Engineer: The target is the bacterial integron cassette protein VCH-CASS1 chain domain-containing protein.

Target sequence: MAVSVNEVEVLKEHFLKVVERSEHLSTNVNEIIYPLLGFIILTMDEQSDIQVRSGDTETGNMLWFTTNGKRYAFRYEADEQSIVIRKGNFTGQLIAKVNNSTSTHDLKIIFNQL

Starting binder: MSKLVEEYVEKLIEEMKEDVKGLSPEERFKARFDRYREVALEIAKAFRSGKITEDPLDFAEDFNELALERIAELEAEEEQ

All structures and binding outcomes here are computed predictions, not measurements.

The first trial is F29I. The binder's Phe29, in helix 2, rests against the target's Leu25, Ile33 and Tyr34. With isoleucine there, does the binder hold on any differently?

Analyst: Yes, it is predicted to lose hold, so the starting design remains our reference. Ile29 only grazes Tyr34. A short, branched side chain probably cannot reach across this hydrophobic patch.

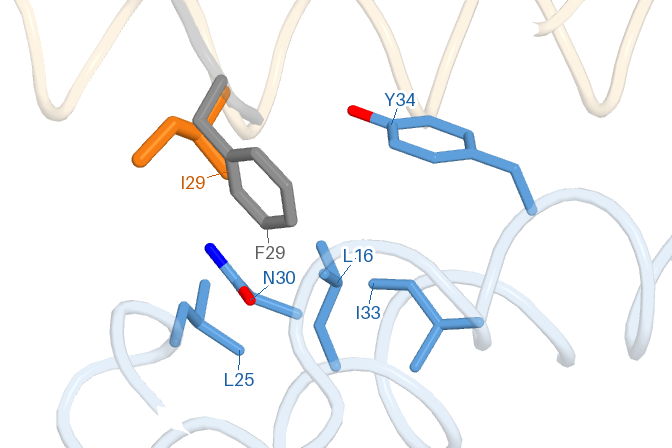
F29I near target Leu25, Ile33 and Tyr34, with the old side chain gray, the new one orange and target residues blue. Only one of the repeated predictions is pictured each time, with dashes for its possible hydrogen bonds; only those that persist from model to model count as bonds in the text.

Engineer: The binder's Glu26, also in helix 2, makes no lasting contact with the target. What is the net effect of E26D?

Analyst: Essentially none is predicted, and the reference stays. Asp26 does not engage the target either, which likely makes the shortening unimportant.

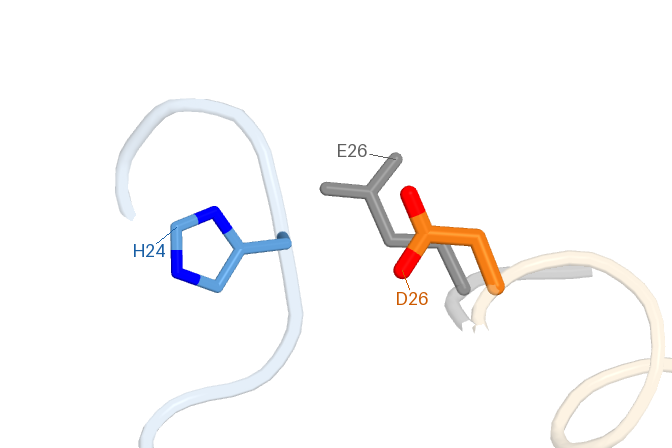
E26D with target His24.

Engineer: In binder helix 3, Glu61 hydrogen-bonds to the target's His105 and lies against its Lys108, forming a salt bridge. Does E61D improve complementarity?

Analyst: No, predicted binding is far worse, so Glu61 stays. Asp61 still touches Lys108 but makes neither the hydrogen bond nor the salt bridge. The charge is the same, so the likely problem is a side chain one carbon too short.

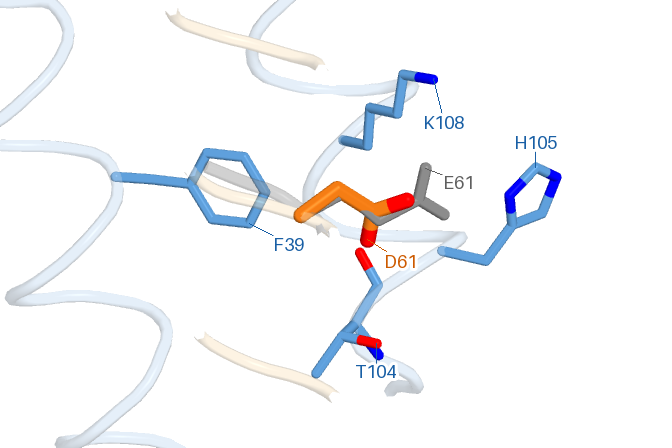
E61D with target Thr104, His105 and Lys108.

Engineer: In binder helix 2, Arg37 touches the target's Val8, Leu11, Lys12 and Leu37 and hydrogen-bonds to the Val8 backbone. Does R37H alter the hold?

Analyst: Not really; the modelled hold is similar, and Arg37 stays. His37 loses Leu11 but keeps the other contacts, including the hydrogen bond, so it seems to cover enough of the same surface.

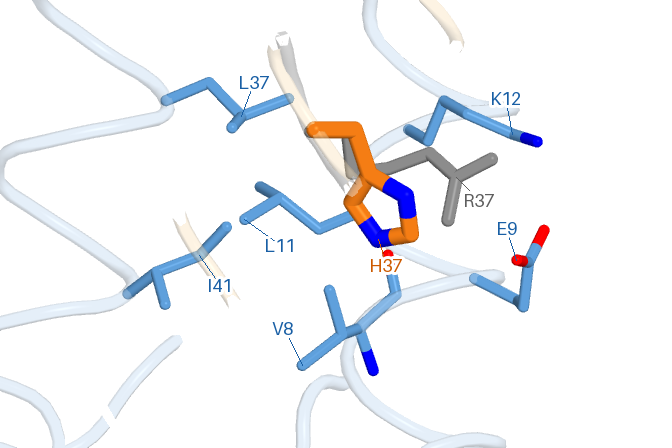
R37H with target Val8, Leu11, Lys12 and Leu37.

Engineer: The binder's neighbouring Tyr36 leans on the target's Tyr34. What does Y36L do to binding overall?

Analyst: It gives a predicted net loss and is dropped. Leu36 still meets Tyr34, so the contacts alone don't explain this. One aromatic ring may fit against another better than leucine does.

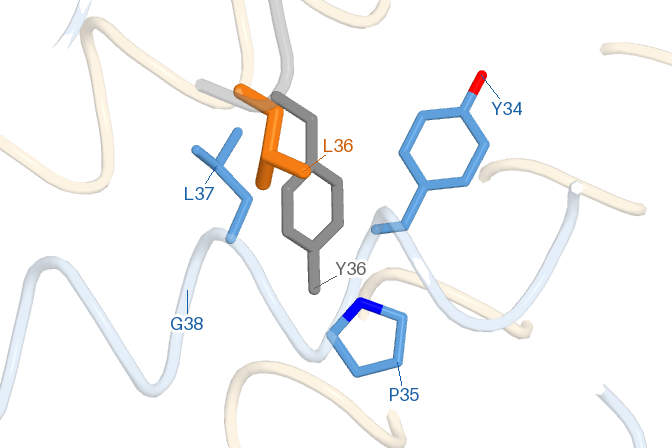
Y36L with target Tyr34, Pro35 and Leu37.

Engineer: E61I puts a hydrophobic residue in place of the binder glutamate that engages the target's His105 and Lys108. Does the fit improve?

Analyst: No, computed binding is far worse, and the reference stands. The binder cannot be placed reliably, so its new contacts are unknown. A short, branched, nonpolar residue plausibly suits this polar patch poorly.

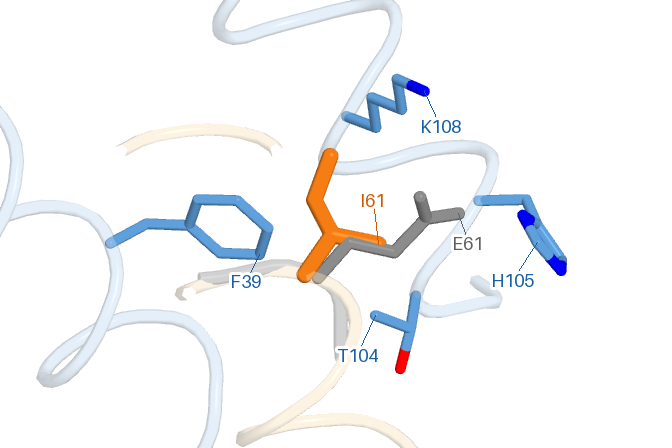
E61I with target Thr104, His105 and Lys108.

Engineer: F29M replaces the binder ring that contacts the target's Leu25, Ile33 and Tyr34. Does that variant grip any differently?

Analyst: Not appreciably in the prediction, so Phe29 stays. Met29 only brushes the target's Val19 and Tyr34, so the contacts hardly explain why it fares better than isoleucine. Its length and flexibility may help.

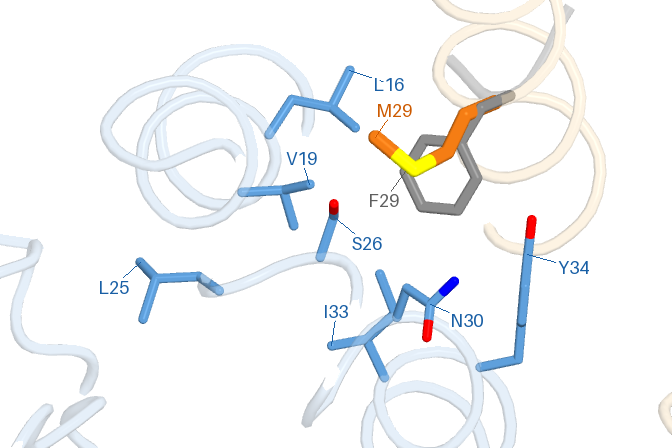
F29M with target Val19, Leu25, Ile33 and Tyr34.

Engineer: E61H swaps the binder's acidic partner for target His105 and Lys108 for a polar ring. What is the net effect?

Analyst: No net effect is expected, and we keep Glu61. His61 lies against the target's Thr104 and Lys108 without the old hydrogen bond or salt bridge. That suggests a polar side chain with enough reach matters more than negative charge.

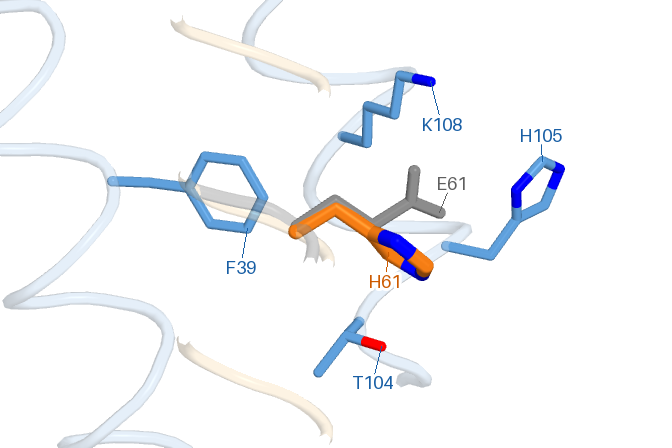
E61H with target Thr104, His105 and Lys108.

Engineer: R37W replaces the binder arginine that bonds to the target's Val8 backbone and touches Leu11, Lys12 and Leu37. Do the surfaces match better?

Analyst: No, predicted binding worsens, so Arg37 remains. Trp37 touches the same residues plus the target's Ile41, but lacks the hydrogen bond, and the binder's Ala40 loses Ile41. The bulky ring may disturb how the helix sits.

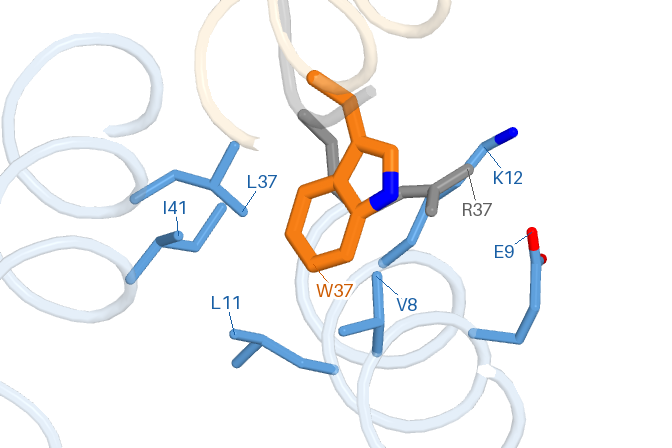
R37W with target Val8, Leu11, Lys12, Leu37 and Ile41.

Engineer: Arg32, in binder helix 2, only skims the target's Tyr34. Does R32V change the hold?

Analyst: Not really; it is modelled as about the same and isn't kept. Val32 sits more firmly on Tyr34. The binder's Leu68 also gains that ring while its Ile71 loses it, so the shifts may cancel.

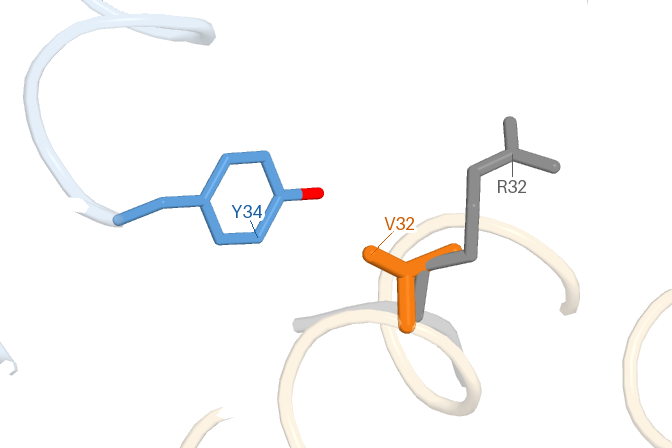
R32V with target Tyr34.

Engineer: Next door, the binder's Phe33 sits among the target's Phe15, Leu16, Ile33, Tyr34 and Leu37. On balance, what does F33L do?

Analyst: It brings a predicted net gain and becomes the reference. Leu33 gives up Phe15, touches the target's Lys12 and keeps the rest. A smaller hydrophobic side chain may settle more comfortably between these target helices.

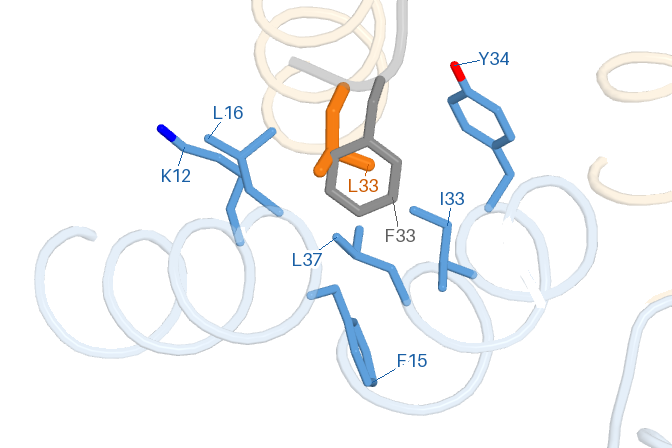
F33L with target Lys12, Phe15, Leu16, Ile33, Tyr34 and Leu37.

Engineer: In this reference, the binder's Arg32 still makes only glancing contact with the target's Tyr34. Does R32K improve complementarity?

Analyst: Yes, predicted binding improves, and Lys32 joins Leu33 in the reference. Lysine rests against Tyr34, perhaps laying its slender carbon chain along the ring while its charge stays in water.

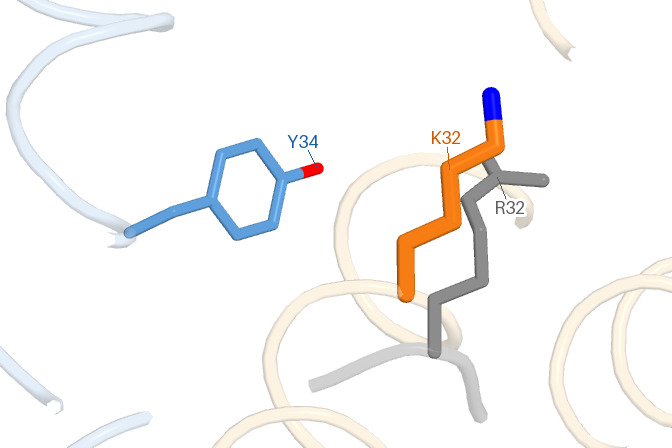
R32K with target Tyr34.

Engineer: Farther along helix 2, the binder's Leu41 touches the target's Ile41. With L41F, does it hold on differently?

Analyst: The expected hold is much as before, so Leu41 stays. Phe41 keeps Ile41 and reaches the target's Leu11, but the extra hydrophobic contact apparently adds little.

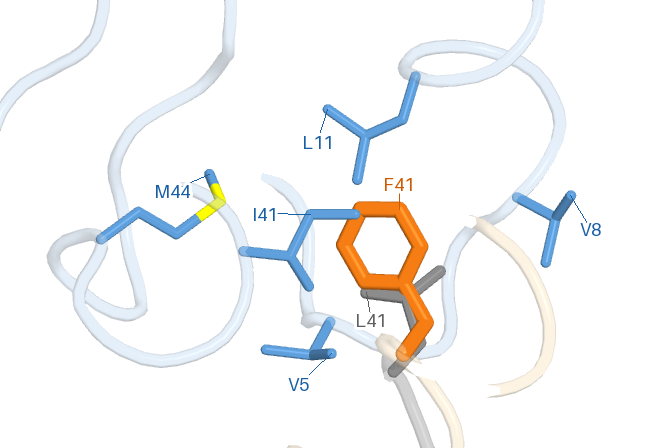
L41F with target Val8, Leu11 and Ile41.

Engineer: The binder's Ala40 also touches the target's Ile41. What is the net result of A40L?

Analyst: No real gain or loss is computed, and Ala40 stays. Leu40 spreads over the target's Leu37, Gly38, Ile41 and Leu42. However, binder Leu33 loses target Leu37 and binder Arg37 loses target Ile41, so leucine may just take over its neighbours' surface.

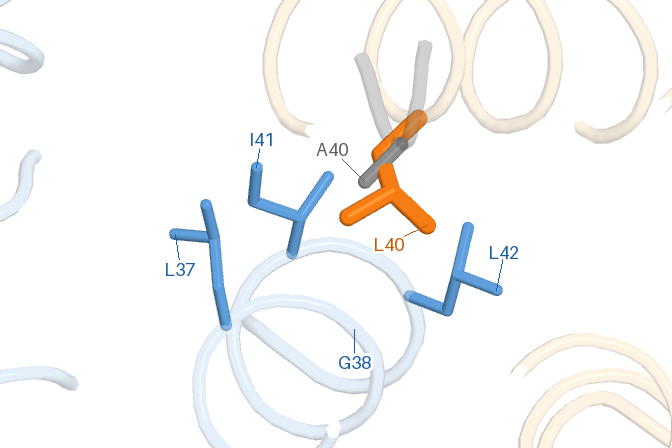
A40L with target Leu37, Gly38, Ile41 and Leu42.

Engineer: K32W puts an aromatic ring where the binder's Lys32 meets the target's Tyr34. Is that a better fit?

Analyst: No, modelled binding worsens, so we keep Lys32. Trp32 still contacts Tyr34, but binder Arg37 trades the target's Leu11 and Ile41 for a salt bridge with Glu9. Binder Leu41 also loses Ile41, and binder Asp34 nears the like-charged Glu9. The large ring may be shifting helix 2.

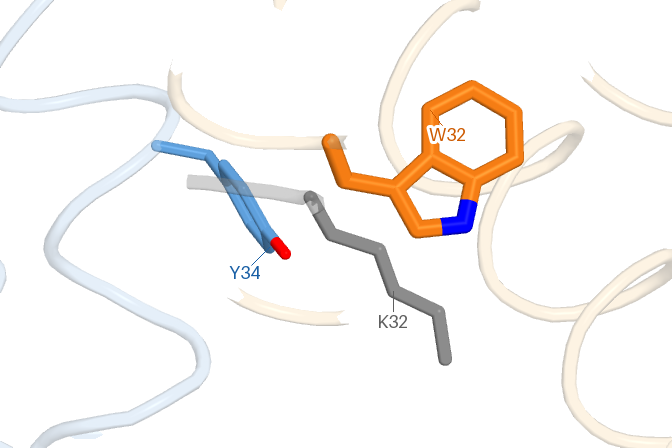
K32W with target Tyr34.

Engineer: In binder helix 3, Asn64 touches the target's Pro35 and Phe39 and hydrogen-bonds to the Pro35 backbone. Does N64G affect the hold?

Analyst: Yes, the binder is predicted to hold on better, and Gly64 enters the reference. It loses the hydrogen bond and only grazes the target's Pro35 and Thr104. Binder Glu65 also loses its hydrogen bond to Thr104, but binder Glu61 now touches that threonine and binder Leu68 reaches target Glu31. Removing the side chain may let helix 3 seat better.

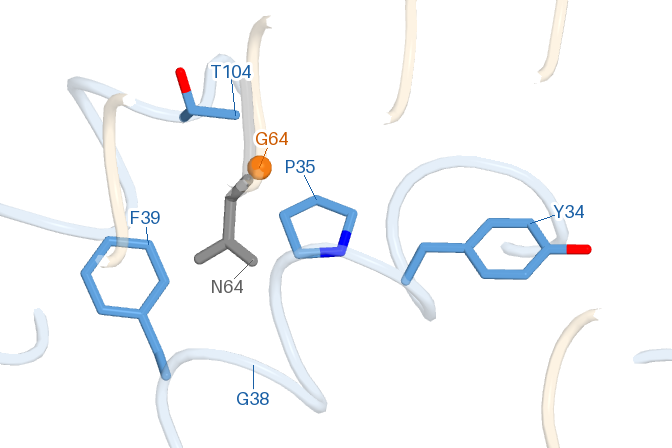
N64G with target Pro35, Phe39 and Thr104.

Engineer: The binder's Arg37 now contacts the target's Val8, Lys12, Leu37 and Ile41, with its positive charge close to that of Lys12. What is the net effect of R37I?

Analyst: None to speak of is predicted, and Arg37 stays. Ile37 touches the target's Lys12, Phe15 and Leu37. The like-charge pairing disappears, but so does a salt bridge from binder Lys30 to target Glu20, possibly an even trade.

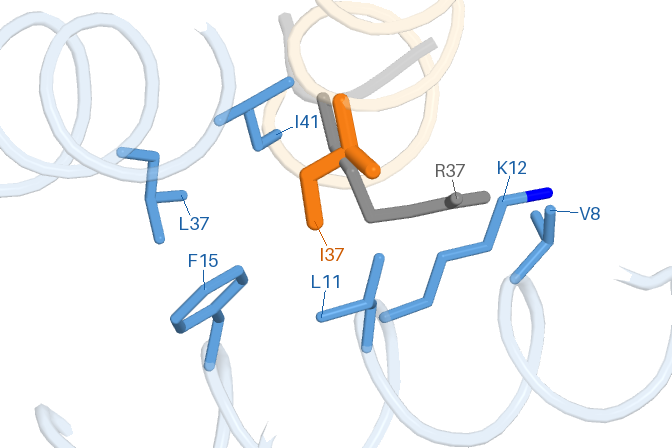
R37I with target Val8, Lys12, Phe15, Leu37 and Ile41.

Engineer: Asp34, in binder helix 2, lies against the target's Lys12 in a salt bridge. Does D34A improve complementarity?

Analyst: No, predicted binding is about unchanged, and Asp34 stays. Ala34 just brushes the target's Leu16. The salt bridge seems to add little, perhaps because water competes for both charges.

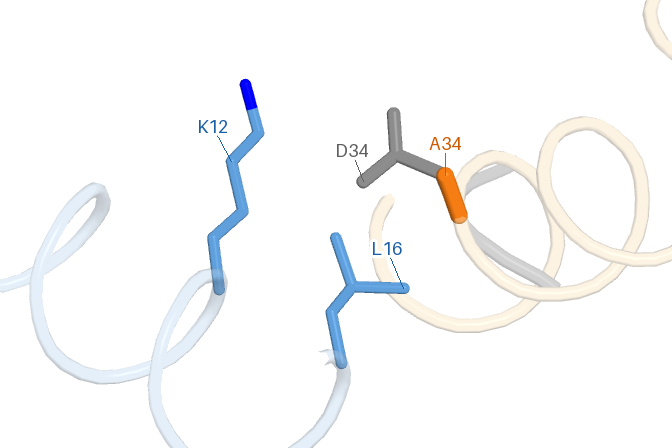
D34A with target Lys12 and Leu16.

Engineer: Which design comes out best overall?

Analyst: The one carrying R32K, F33L and N64G. It is predicted to bind far better than the start, with a confidently modelled interface.

Final binder: MSKLVEEYVEKLIEEMKEDVKGLSPEERFKAKLDRYREVALEIAKAFRSGKITEDPLDFAEDFGELALERIAELEAEEEQ

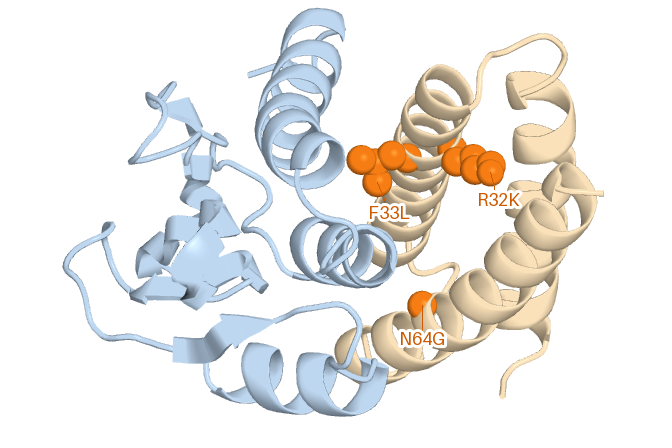
The final complex, with the target pale blue, the binder pale orange and the changes R32K, F33L and N64G as orange spheres.

Engineer: What does this target want from a binder?

Analyst: The predictions favor a mostly hydrophobic face on helix 2 that covers the target's Ile33, Tyr34, Leu37 and Ile41 without crowding. Around Tyr34, that means phenylalanine or methionine at binder position 29, lysine at 32, leucine at 33 and tyrosine at 36. Position 37 accepts arginine, histidine or isoleucine, while enlarging 40 or 41 brings no predicted gain.

On helix 3, they favor glycine over asparagine at 64, opposite the target's Pro35. Position 61 is the most sensitive one tried, and prefers a polar side chain with reach, glutamate or histidine, facing the target's Thr104, His105 and Lys108.

They argue against aspartate or isoleucine at 61 above all, and also against isoleucine at 29, leucine at 36 and tryptophan at 32 or 37. How well each side chain fits appears to matter more than adding contacts or preserving every polar bond.